# Design review: an antibody Fv against a YlbF family regulator

The target is a YlbF family regulator from Bacteroidota.

Target sequence (residues named without a prefix): MDLNFEDLIEGLSSILKNELEEGKEDVKTYARYIIEKRKQRLEQLAELYTRGFITKEELESELADEEKVIEAHLLSMQVMAKASIQQAANASIQFITDYLLKLL

Starting Fv (H: heavy, L: light, each numbered sequentially): VH: EVQLVQSGAEVKKPGSSVKVSCKASGGTSSSYVDSWVRQAPGQGLEWMGGYINVITKANYAQKFQGRVTITADESTSTAYMELSSLRSEDTAVYYCAREPLDGKVVKISGSNALLYWGQGTLVTVSS VL: DIQMTQSPSSLSASVGDRVTITCRASQSVNKESNWYQQKPGKAPKLLIYDTSSLQSGVPSRFSGSGSGTDFTLTISSLQPEDFATYYCQQFEGRKRTFGQGTKLEIK

Predicted structure:
């Protein structure tokens, strides 16, 4: 079972689209940037979980820690208001978590 | 191919601590699970604990909880096991072992064996 | 908290014999079992992983089987280099448990 990163990028694009500042419409480019930056971490955590080295709760905890990393990426890209960044990061992590748990 | 080279034999007094090192070389994996296994003279193998570098966390066998600390230094590719409050029954050969992780998310059973082993470190606890 | 009991503790056999070593978990588990060979003064060597999968470089006379609480290592035709101590090992709940070992000696 390999992660489908194009599916992750498409799903994240839908999430980010709701939070973009007016005039910032290349949402897929932003989603791809985030997924490419986190790709290795997601693969590492998924492997640990599927091989029984961490529990579902530990996987969820590690993914929750990624929320701050996604916040930092969103902030650095300057594509949405600061008030929207936390909401976008939280929604992104919820999507990624649901994707991994459904797939795994 | 991973090679694990451990620190040399030690003689310790009861009540003291020992810290055994395990330096890894070779291989291409940046992700791994380490284990520490000991063997008293004439006895069997006993798992003490492990370390998962991806999440920087250790876990321990209940028997050793509170006395053993397992750490790693990524900059030197060296794992460490420290056992405190030594007793004579802690006299044993201590092994490090490693299972590299390959980054594949494929659900596979059985790939949790201890593949690579260090040469062992004899720790003798005597007055 | 799983205990692994190997049977027998020691075994005398001749070259050419078929030998069987059994490992029993104290509780019924649907878990992977691994087998190791250890010669005096040496680190253990992986023989069998995931109950029945042969590690690369291990002769085909070695085989593994089992399920539930009972797991078996079989050597179909004993060779002089097979006299060693054998350990089973279970992985459960992020922890590992070894059997107490079976010493295989020349008769």
């Amino acid at each position: 079972m390999d992660l489908n990163f194009e599916d992750l990028i498409e799903g994240l694009s839908s999430i980010l689209k709701n939070e973009l500042e007016e005039g910032k419409e290349d949402v897929k480019t932003y989603a791809r940037y985030i997924i490419e930056k986190r790709k290795q971490r997601l693969e590492q955590l998924a492997e640990l979980y599927t091989r029984g080295f961490i529990t579902k709760e530990e996987l969820e905890s590690e993914l929750a820690d990624e929320e701050k990393v996604i916040e930092a990426h969103l902030l650095s890209m300057q594509v949405m208001a600061k008030a929207s960044i936390q909401q976008a990061a939280n929604a992104s992590i919820q999507f990624i978590t649901d994707y991994l748990l459904k797939l795994l | 191919e991973v090679q694990l080279v451990q620190s040399g034999a030690e003689v310790k007094k009861p009540g003291s601590s020992v810290k055994v090192s395990c330096k890894a070389s070779g291989g291409t994996s940046s992700s791994y699970v380490d284990s520490w296994v000991r063997q008293a003279p004439g006895q069997g193998l006993e798992w003490m604990g492990g370390y998962i570098n991806v999440i920087t966390k250790a876990n321990y066998a209940q028997k050793f909880q509170g006395r053993v600390t397992i750490t790693a230094d990524e900059s030197t590719s060296t794992a460490y096991m420290e056992l405190s409050s030594l007793r004579s029954e802690d006299t044993a050969v201590y092994y490090c072992a490693r299972e590299p992780l390959d980054g594949k998310v494929v659900k596979i059973s059985g790939s949790n064996a201890l593949l690579y082993w260090g040469q062992g470190t004899l720790v003798t606890v005597s007055s | 908290d799983i205990q692994m009991t190997q049977s027998p503790s020691s075994l005398s056999a001749s070259v050419g014999d078929r030998v069987t070593i059994t490992c029993r978990a104290s509780q019924s588990v649907n878990k992977e079992s691994n087998w190791y060979q250890q010669k005096p003064g040496k680190a253990p060597k992986l023989l069998i992983y995931d109950t029945s999968s042969l590690q690369s470089g291990v002769p085909s006379r070695f085989s593994g089987s089992g399920s539930g609480t009972d797991f078996t290592l079989t050597i179909s035709s004993l060779q002089p280099e097979d006299f060693a101590t054998y350990y089973c090992q279970q992985f459960e709940g992020r922890k590992r448990t070894f059997g107490q070992g079976t010493k295989l000696e020349i008769k």

All structures and binding changes here are computed predictions, unconfirmed by measurement.

## The heavy-chain loops at E47, L48 and E62

The first mutant combines H:I55L, H:D102N, H:G103Q and L:R96E, and its predicted affinity is lower than that of the starting design, which stays the reference. H:L55 reaches L48, but H:V54 loses it, and L:E96 gives up a faint contact with F53. H:N102 removes a negative charge beside E47 and keeps its backbone hydrogen bond, but any benefit appears to be outweighed.

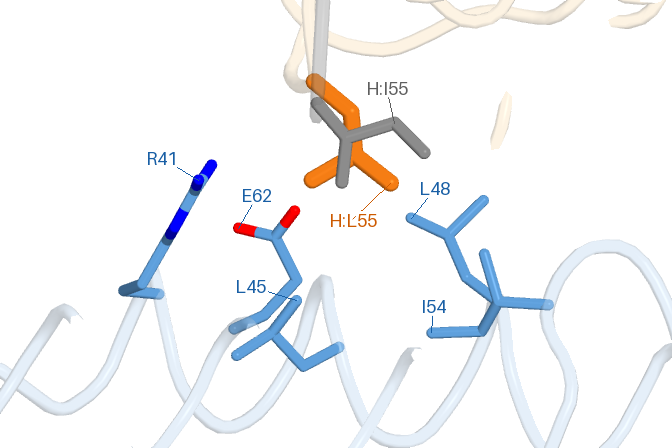
H:I55L near target L48 and E62, with the old side chain gray, the new one orange and target residues blue. In every panel, a dashed line is a polar contact in that particular model; the description keeps to bonds found in a majority of the models.

With H:I55R, H:L101I, H:I108M and H:S111G, computed binding goes down sharply. In the reference, H:I55 rests against E62, H:L101 lies along E47, L48 and R51, and the H:S111 backbone bonds to R51. The mutant cannot be placed reliably on the target, so which contacts suffer is unknown.

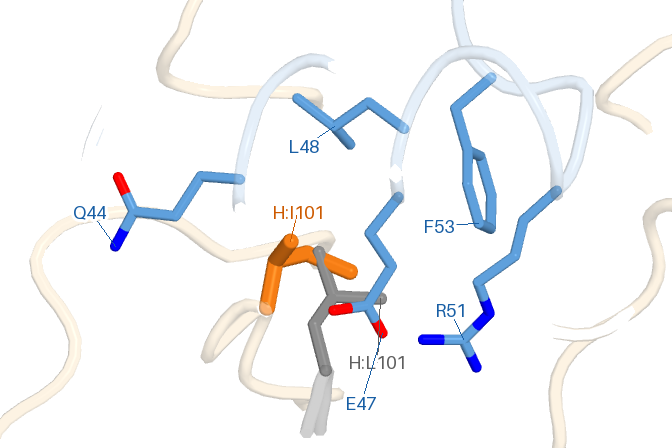
H:L101I beside target E47, L48 and R51.

## CDR-L3 at the G52–F53 loop

The mutant carrying L:G93R and L:R96Y is expected to be a stronger binder, and it becomes the reference. L:R93 now grazes G52, while L:Y96 brushes F53 as the arginine did. The clearer change is at unedited L:R94, which gains a backbone-to-backbone hydrogen bond with G52. Together, the edits may seat the loop better.

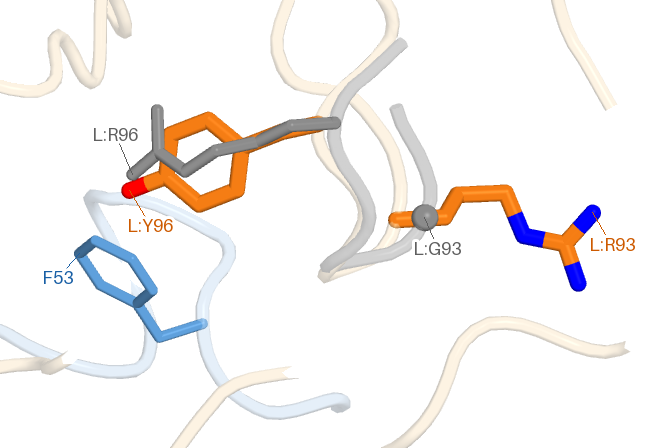
L:R96Y and L:G93R with target F53.

Adding H:K107E and L:F91Y makes predicted binding weaker. L:Y91 stays against G52 and F53 and adds a hydrogen bond to the G52 backbone, while H:E107 skims T50 and R51. However, L:R94 loses its own bond to G52, and H:K57 loses a salt bridge with E62. These losses plausibly outweigh the new bond.

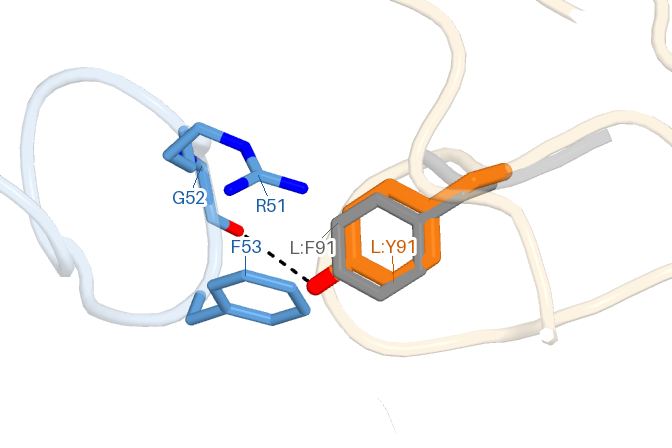
L:F91Y beside target R51, G52 and F53.

The mutant with H:I55F, H:V106A, L:R94Q and L:Y96H is far less likely to bind, by the model. Glutamine cannot keep the salt bridge from L:R94 to E58, and the heavy-chain edits resize side chains that meet E62 and M1. Without a trustworthy structure, the cause remains open.

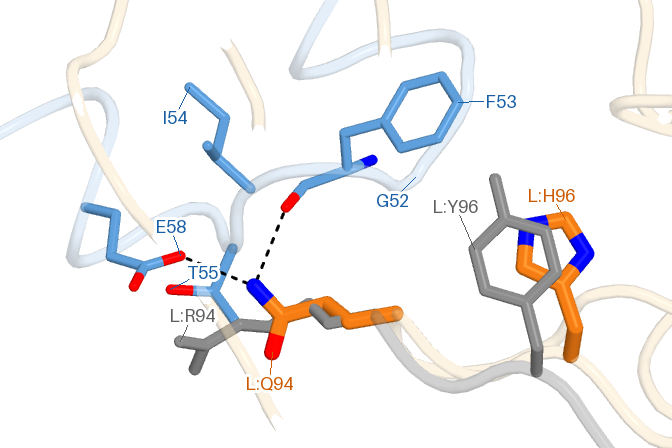
L:R94Q and L:Y96H near target G52, F53 and E58.

## Contacts around L48 and F53

H:L101Y with H:K107Q gives much lower predicted affinity. The tyrosine keeps leucine's contacts with E47 and L48 and extends to R51 and F53, but H:D102 loses its backbone bond to E47. Neither H:K107 nor H:Q107 steadily contacts the target, so the ring may be displacing the loop even as it touches more of the surface.

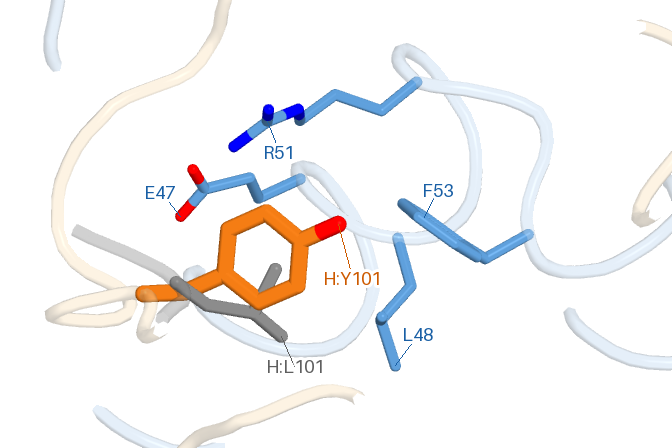
H:L101Y among target E47, L48, R51 and F53.

After H:V33I, H:V54I, H:I55S and H:K104N, predicted binding is much weaker. In the reference, H:V33 meets F53, H:V54 meets Q44 and L48, and H:I55 meets E62. Enlarging the valines while shrinking the isoleucine may spoil this fit, though the modelled complex is too uncertain to tell.

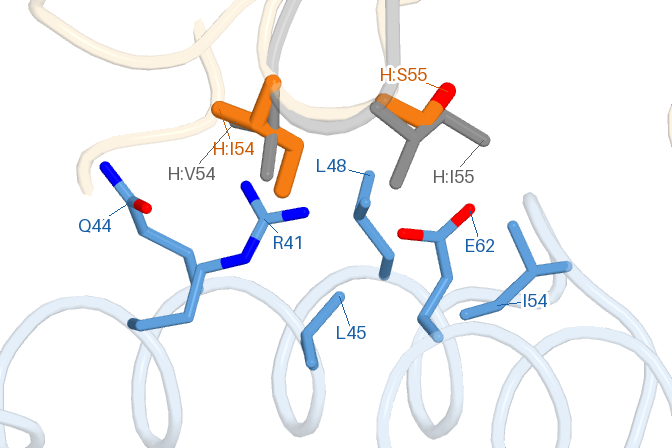
H:V54I and H:I55S, laid onto the reference pose, near target Q44, L48 and E62.

Combining H:I55L, L:F91Y, L:R94Y and L:Y96F is expected to give a weaker binder. L:Y94 spreads along G52 through T55 and bonds to the T55 backbone, giving up arginine's G52 bond and E58 salt bridge. L:Y91 again bonds to G52, H:L55 again gains L48 as H:V54 loses it, and H:K57 switches from E62 to E58. The new contacts seem a poor exchange for the old.

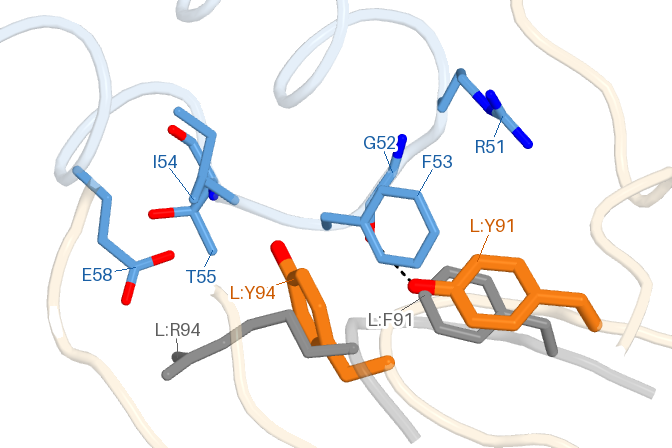
L:R94Y and L:F91Y along target G52, F53, T55 and E58.

## The E47 helix and its adjoining loop

With H:S30T, H:D102P, H:I108P and L:R94G, computed binding goes up, and this mutant becomes the reference. H:P102 loses the backbone bond to E47 but also removes the like charge beside it, and H:K104 gains a backbone bond to E47 and contact with E43. H:L101 trades L48 for R51. L:G94 keeps the G52 backbone bond without arginine's contacts to F53 and E58. H:T30 only grazes the target, and H:P108 has no lasting contact. Charge relief and altered loop shape may both help, but no edit is isolated.

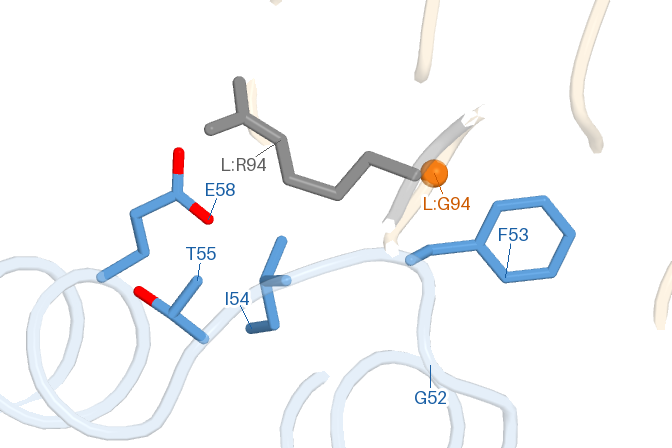
L:R94G beside target G52, F53 and E58.

H:V33T, H:I55M, H:G103P and L:F91D together make predicted affinity far lower, and no dependable complex emerges. Proline lacks the backbone NH that H:G103 can offer E47, and threonine and aspartate put polar groups where nonpolar ones cover F53. Either change could be costly.

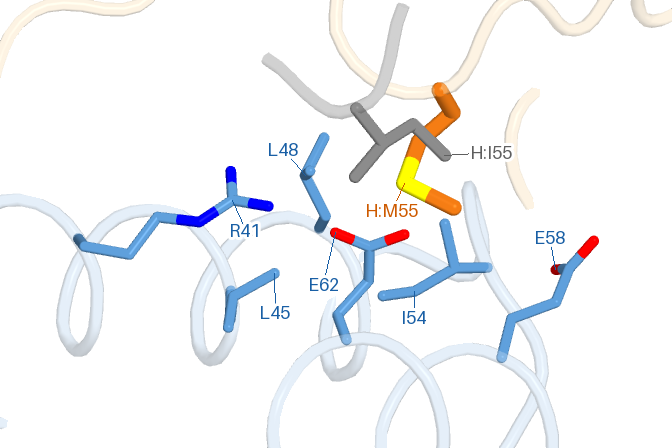
H:I55M near target L45, L48 and E62.

The mutant pairing H:T56D with H:G103N is expected to be a much weaker binder. H:N103 keeps the backbone bond to E47, yet H:K104 loses its hold on E43 and E47. Glycine may allow a loop shape that larger residues disfavor. H:D56 makes no steady contact, although its charge could also matter on this acidic target.

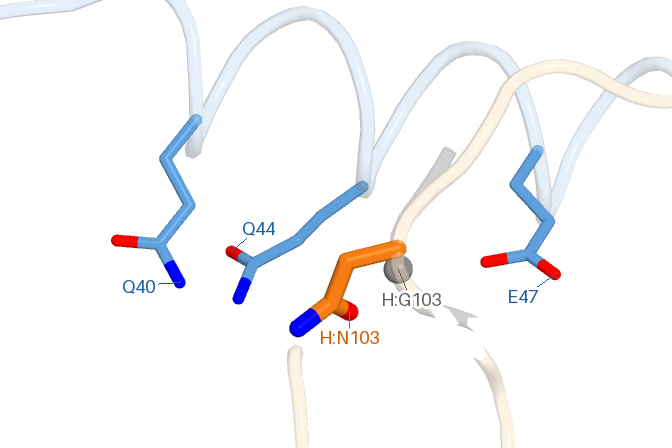
H:G103N near target Q40, Q44 and E47.

## CDR-H2 at E62 and the cover over F53

For H:K57D with L:F91Y, computed binding drops steeply. Aspartate replaces the lysine that pairs with E62, probably turning attraction into repulsion. The placement is unreliable, however, and L:F91Y also appears in earlier mutants with weaker predicted binding, so either edit may contribute.

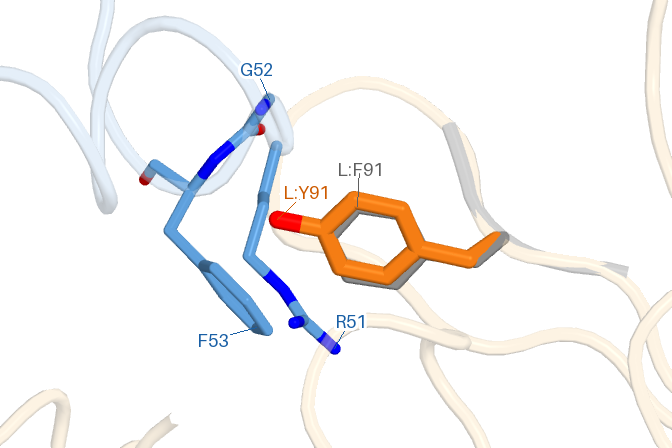
L:F91Y, laid onto the reference pose, beside target R51, G52 and F53.

H:I52V, H:I55V, H:L101R and L:F91R leave the Fv far less likely to bind, by the model. The valines shorten side chains that reach L48, F53 and E62, and the arginines bring positive charge near R51. Looser packing and repulsion are plausible, but there is no reliable structure to check.

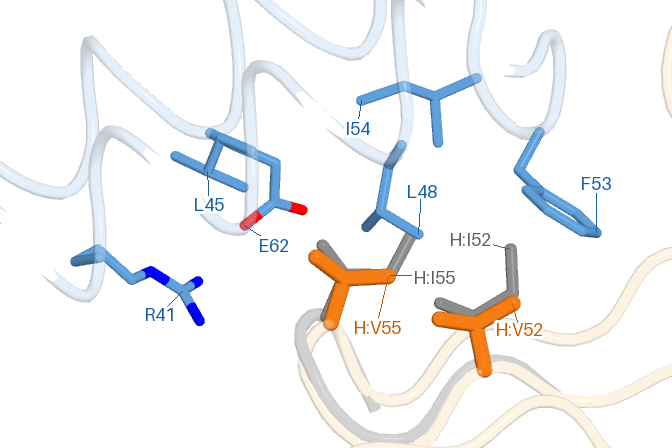
H:I55V and H:I52V, laid onto the reference pose, near target L48, F53 and E62.

## CDR-H3 around E47 and R51

Predicted binding with H:E99D, H:L101T, H:G103V and H:V106I is much weaker. The shorter aspartate may miss the salt bridge that H:E99 makes with R51, threonine offers less nonpolar surface to E47 and R51, and valine restricts a backbone that bonds to E47. These are inferences from the reference, since the mutant's position is uncertain.

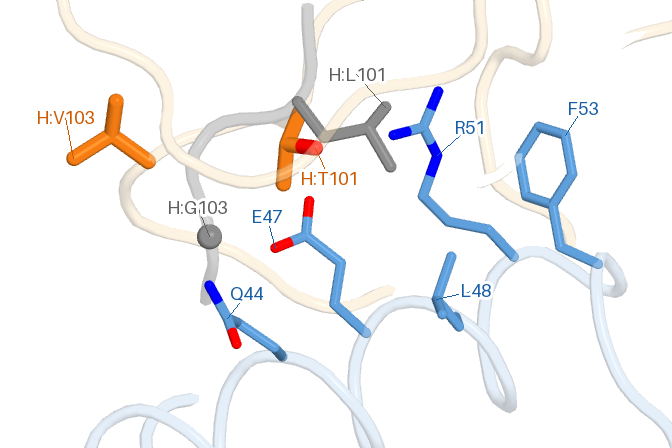
H:L101T and H:G103V near target Q44, E47 and R51.

H:P102Q with L:R93G leaves predicted affinity about the same, so the reference stands. H:Q102 restores a backbone bond to E47, and L:G93 grazes G52 as arginine did. H:I55 and H:L101 gain L48, H:L101 loses R51, and H:K57 moves from E62 to E58. Unless their effects cancel, neither the proline nor the arginine seems essential.

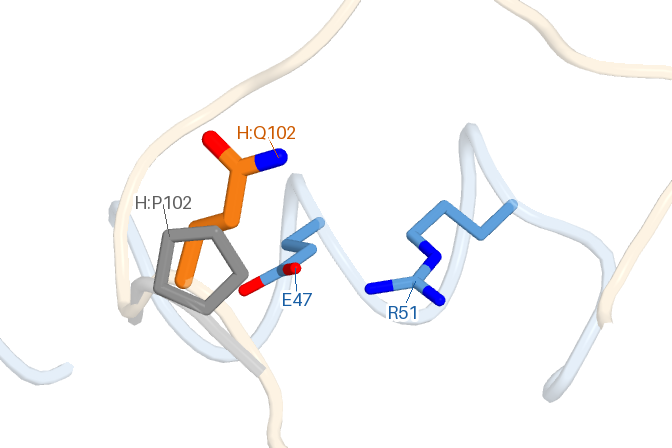
H:P102Q beside target E47 and R51.

With H:N112G and L:G94L, computed binding goes far down. Glycine removes the H:N112 side chain, which sits against F53 at a position that hydrogen-bonds to R51, and leucine may disturb the L:G94 backbone bond to G52. No credible complex is available to separate these possibilities.

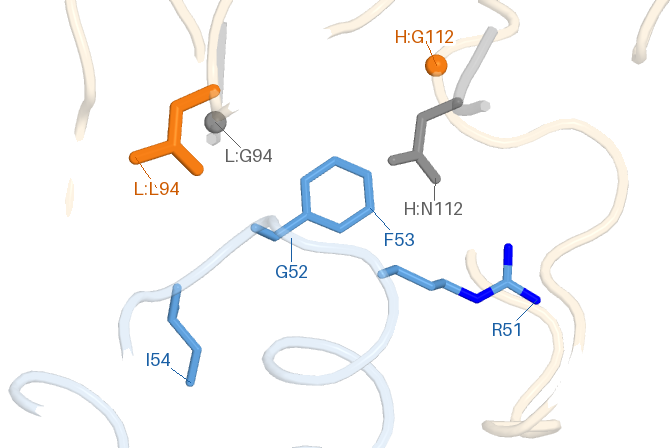
L:G94L and H:N112G near target R51, G52 and F53.

## The whole interface

The best design carries H:S30T, H:D102P, H:I108P, L:G93R, L:R94G and L:R96Y. Its interface is modelled with confidence, and its predicted affinity is far higher than the starting design's.

Final sequence: VH: EVQLVQSGAEVKKPGSSVKVSCKASGGTSTSYVDSWVRQAPGQGLEWMGGYINVITKANYAQKFQGRVTITADESTSTAYMELSSLRSEDTAVYYCAREPLPGKVVKPSGSNALLYWGQGTLVTVSS VL: DIQMTQSPSSLSASVGDRVTITCRASQSVNKESNWYQQKPGKAPKLLIYDTSSLQSGVPSRFSGSGSGTDFTLTISSLQPEDFATYYCQQFERGKYTFGQGTKLEIK

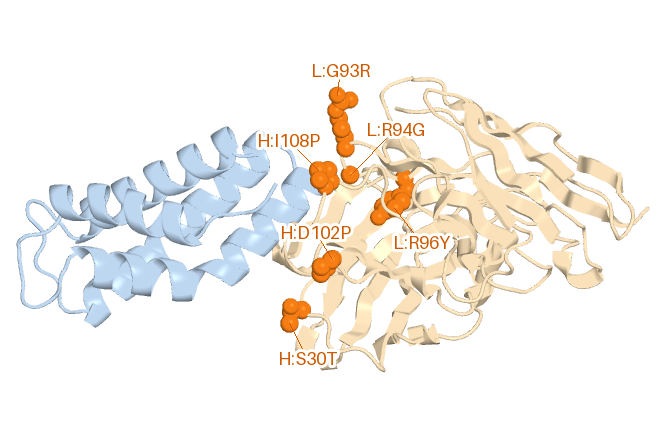
The final complex, with the target pale blue, the binder pale orange and side chains that differ from the start as orange spheres.

Because every mutant combines edits, preferences at single positions are inferences. The predictions favor closely fitted nonpolar side chains around L48 and F53, from H:V33, H:I52, H:V54 and L:F91, with H:I55 against E62 and H:L101 along E47 and R51. Around this core they favor complementary polar groups: acidic H:E99 and the amide of H:N112 at R51, and basic H:K57 at E62.

They also favor loops that can bond through their backbones, H:G103 and H:K104 to E47 and L:G94 to G52, with an uncharged proline or glutamine at H:102. They argue against replacing H:G103, resizing or reshaping H:I55 or H:L101, adding a hydroxyl or charge at L:F91, and trading established backbone bonds for extra side-chain contact.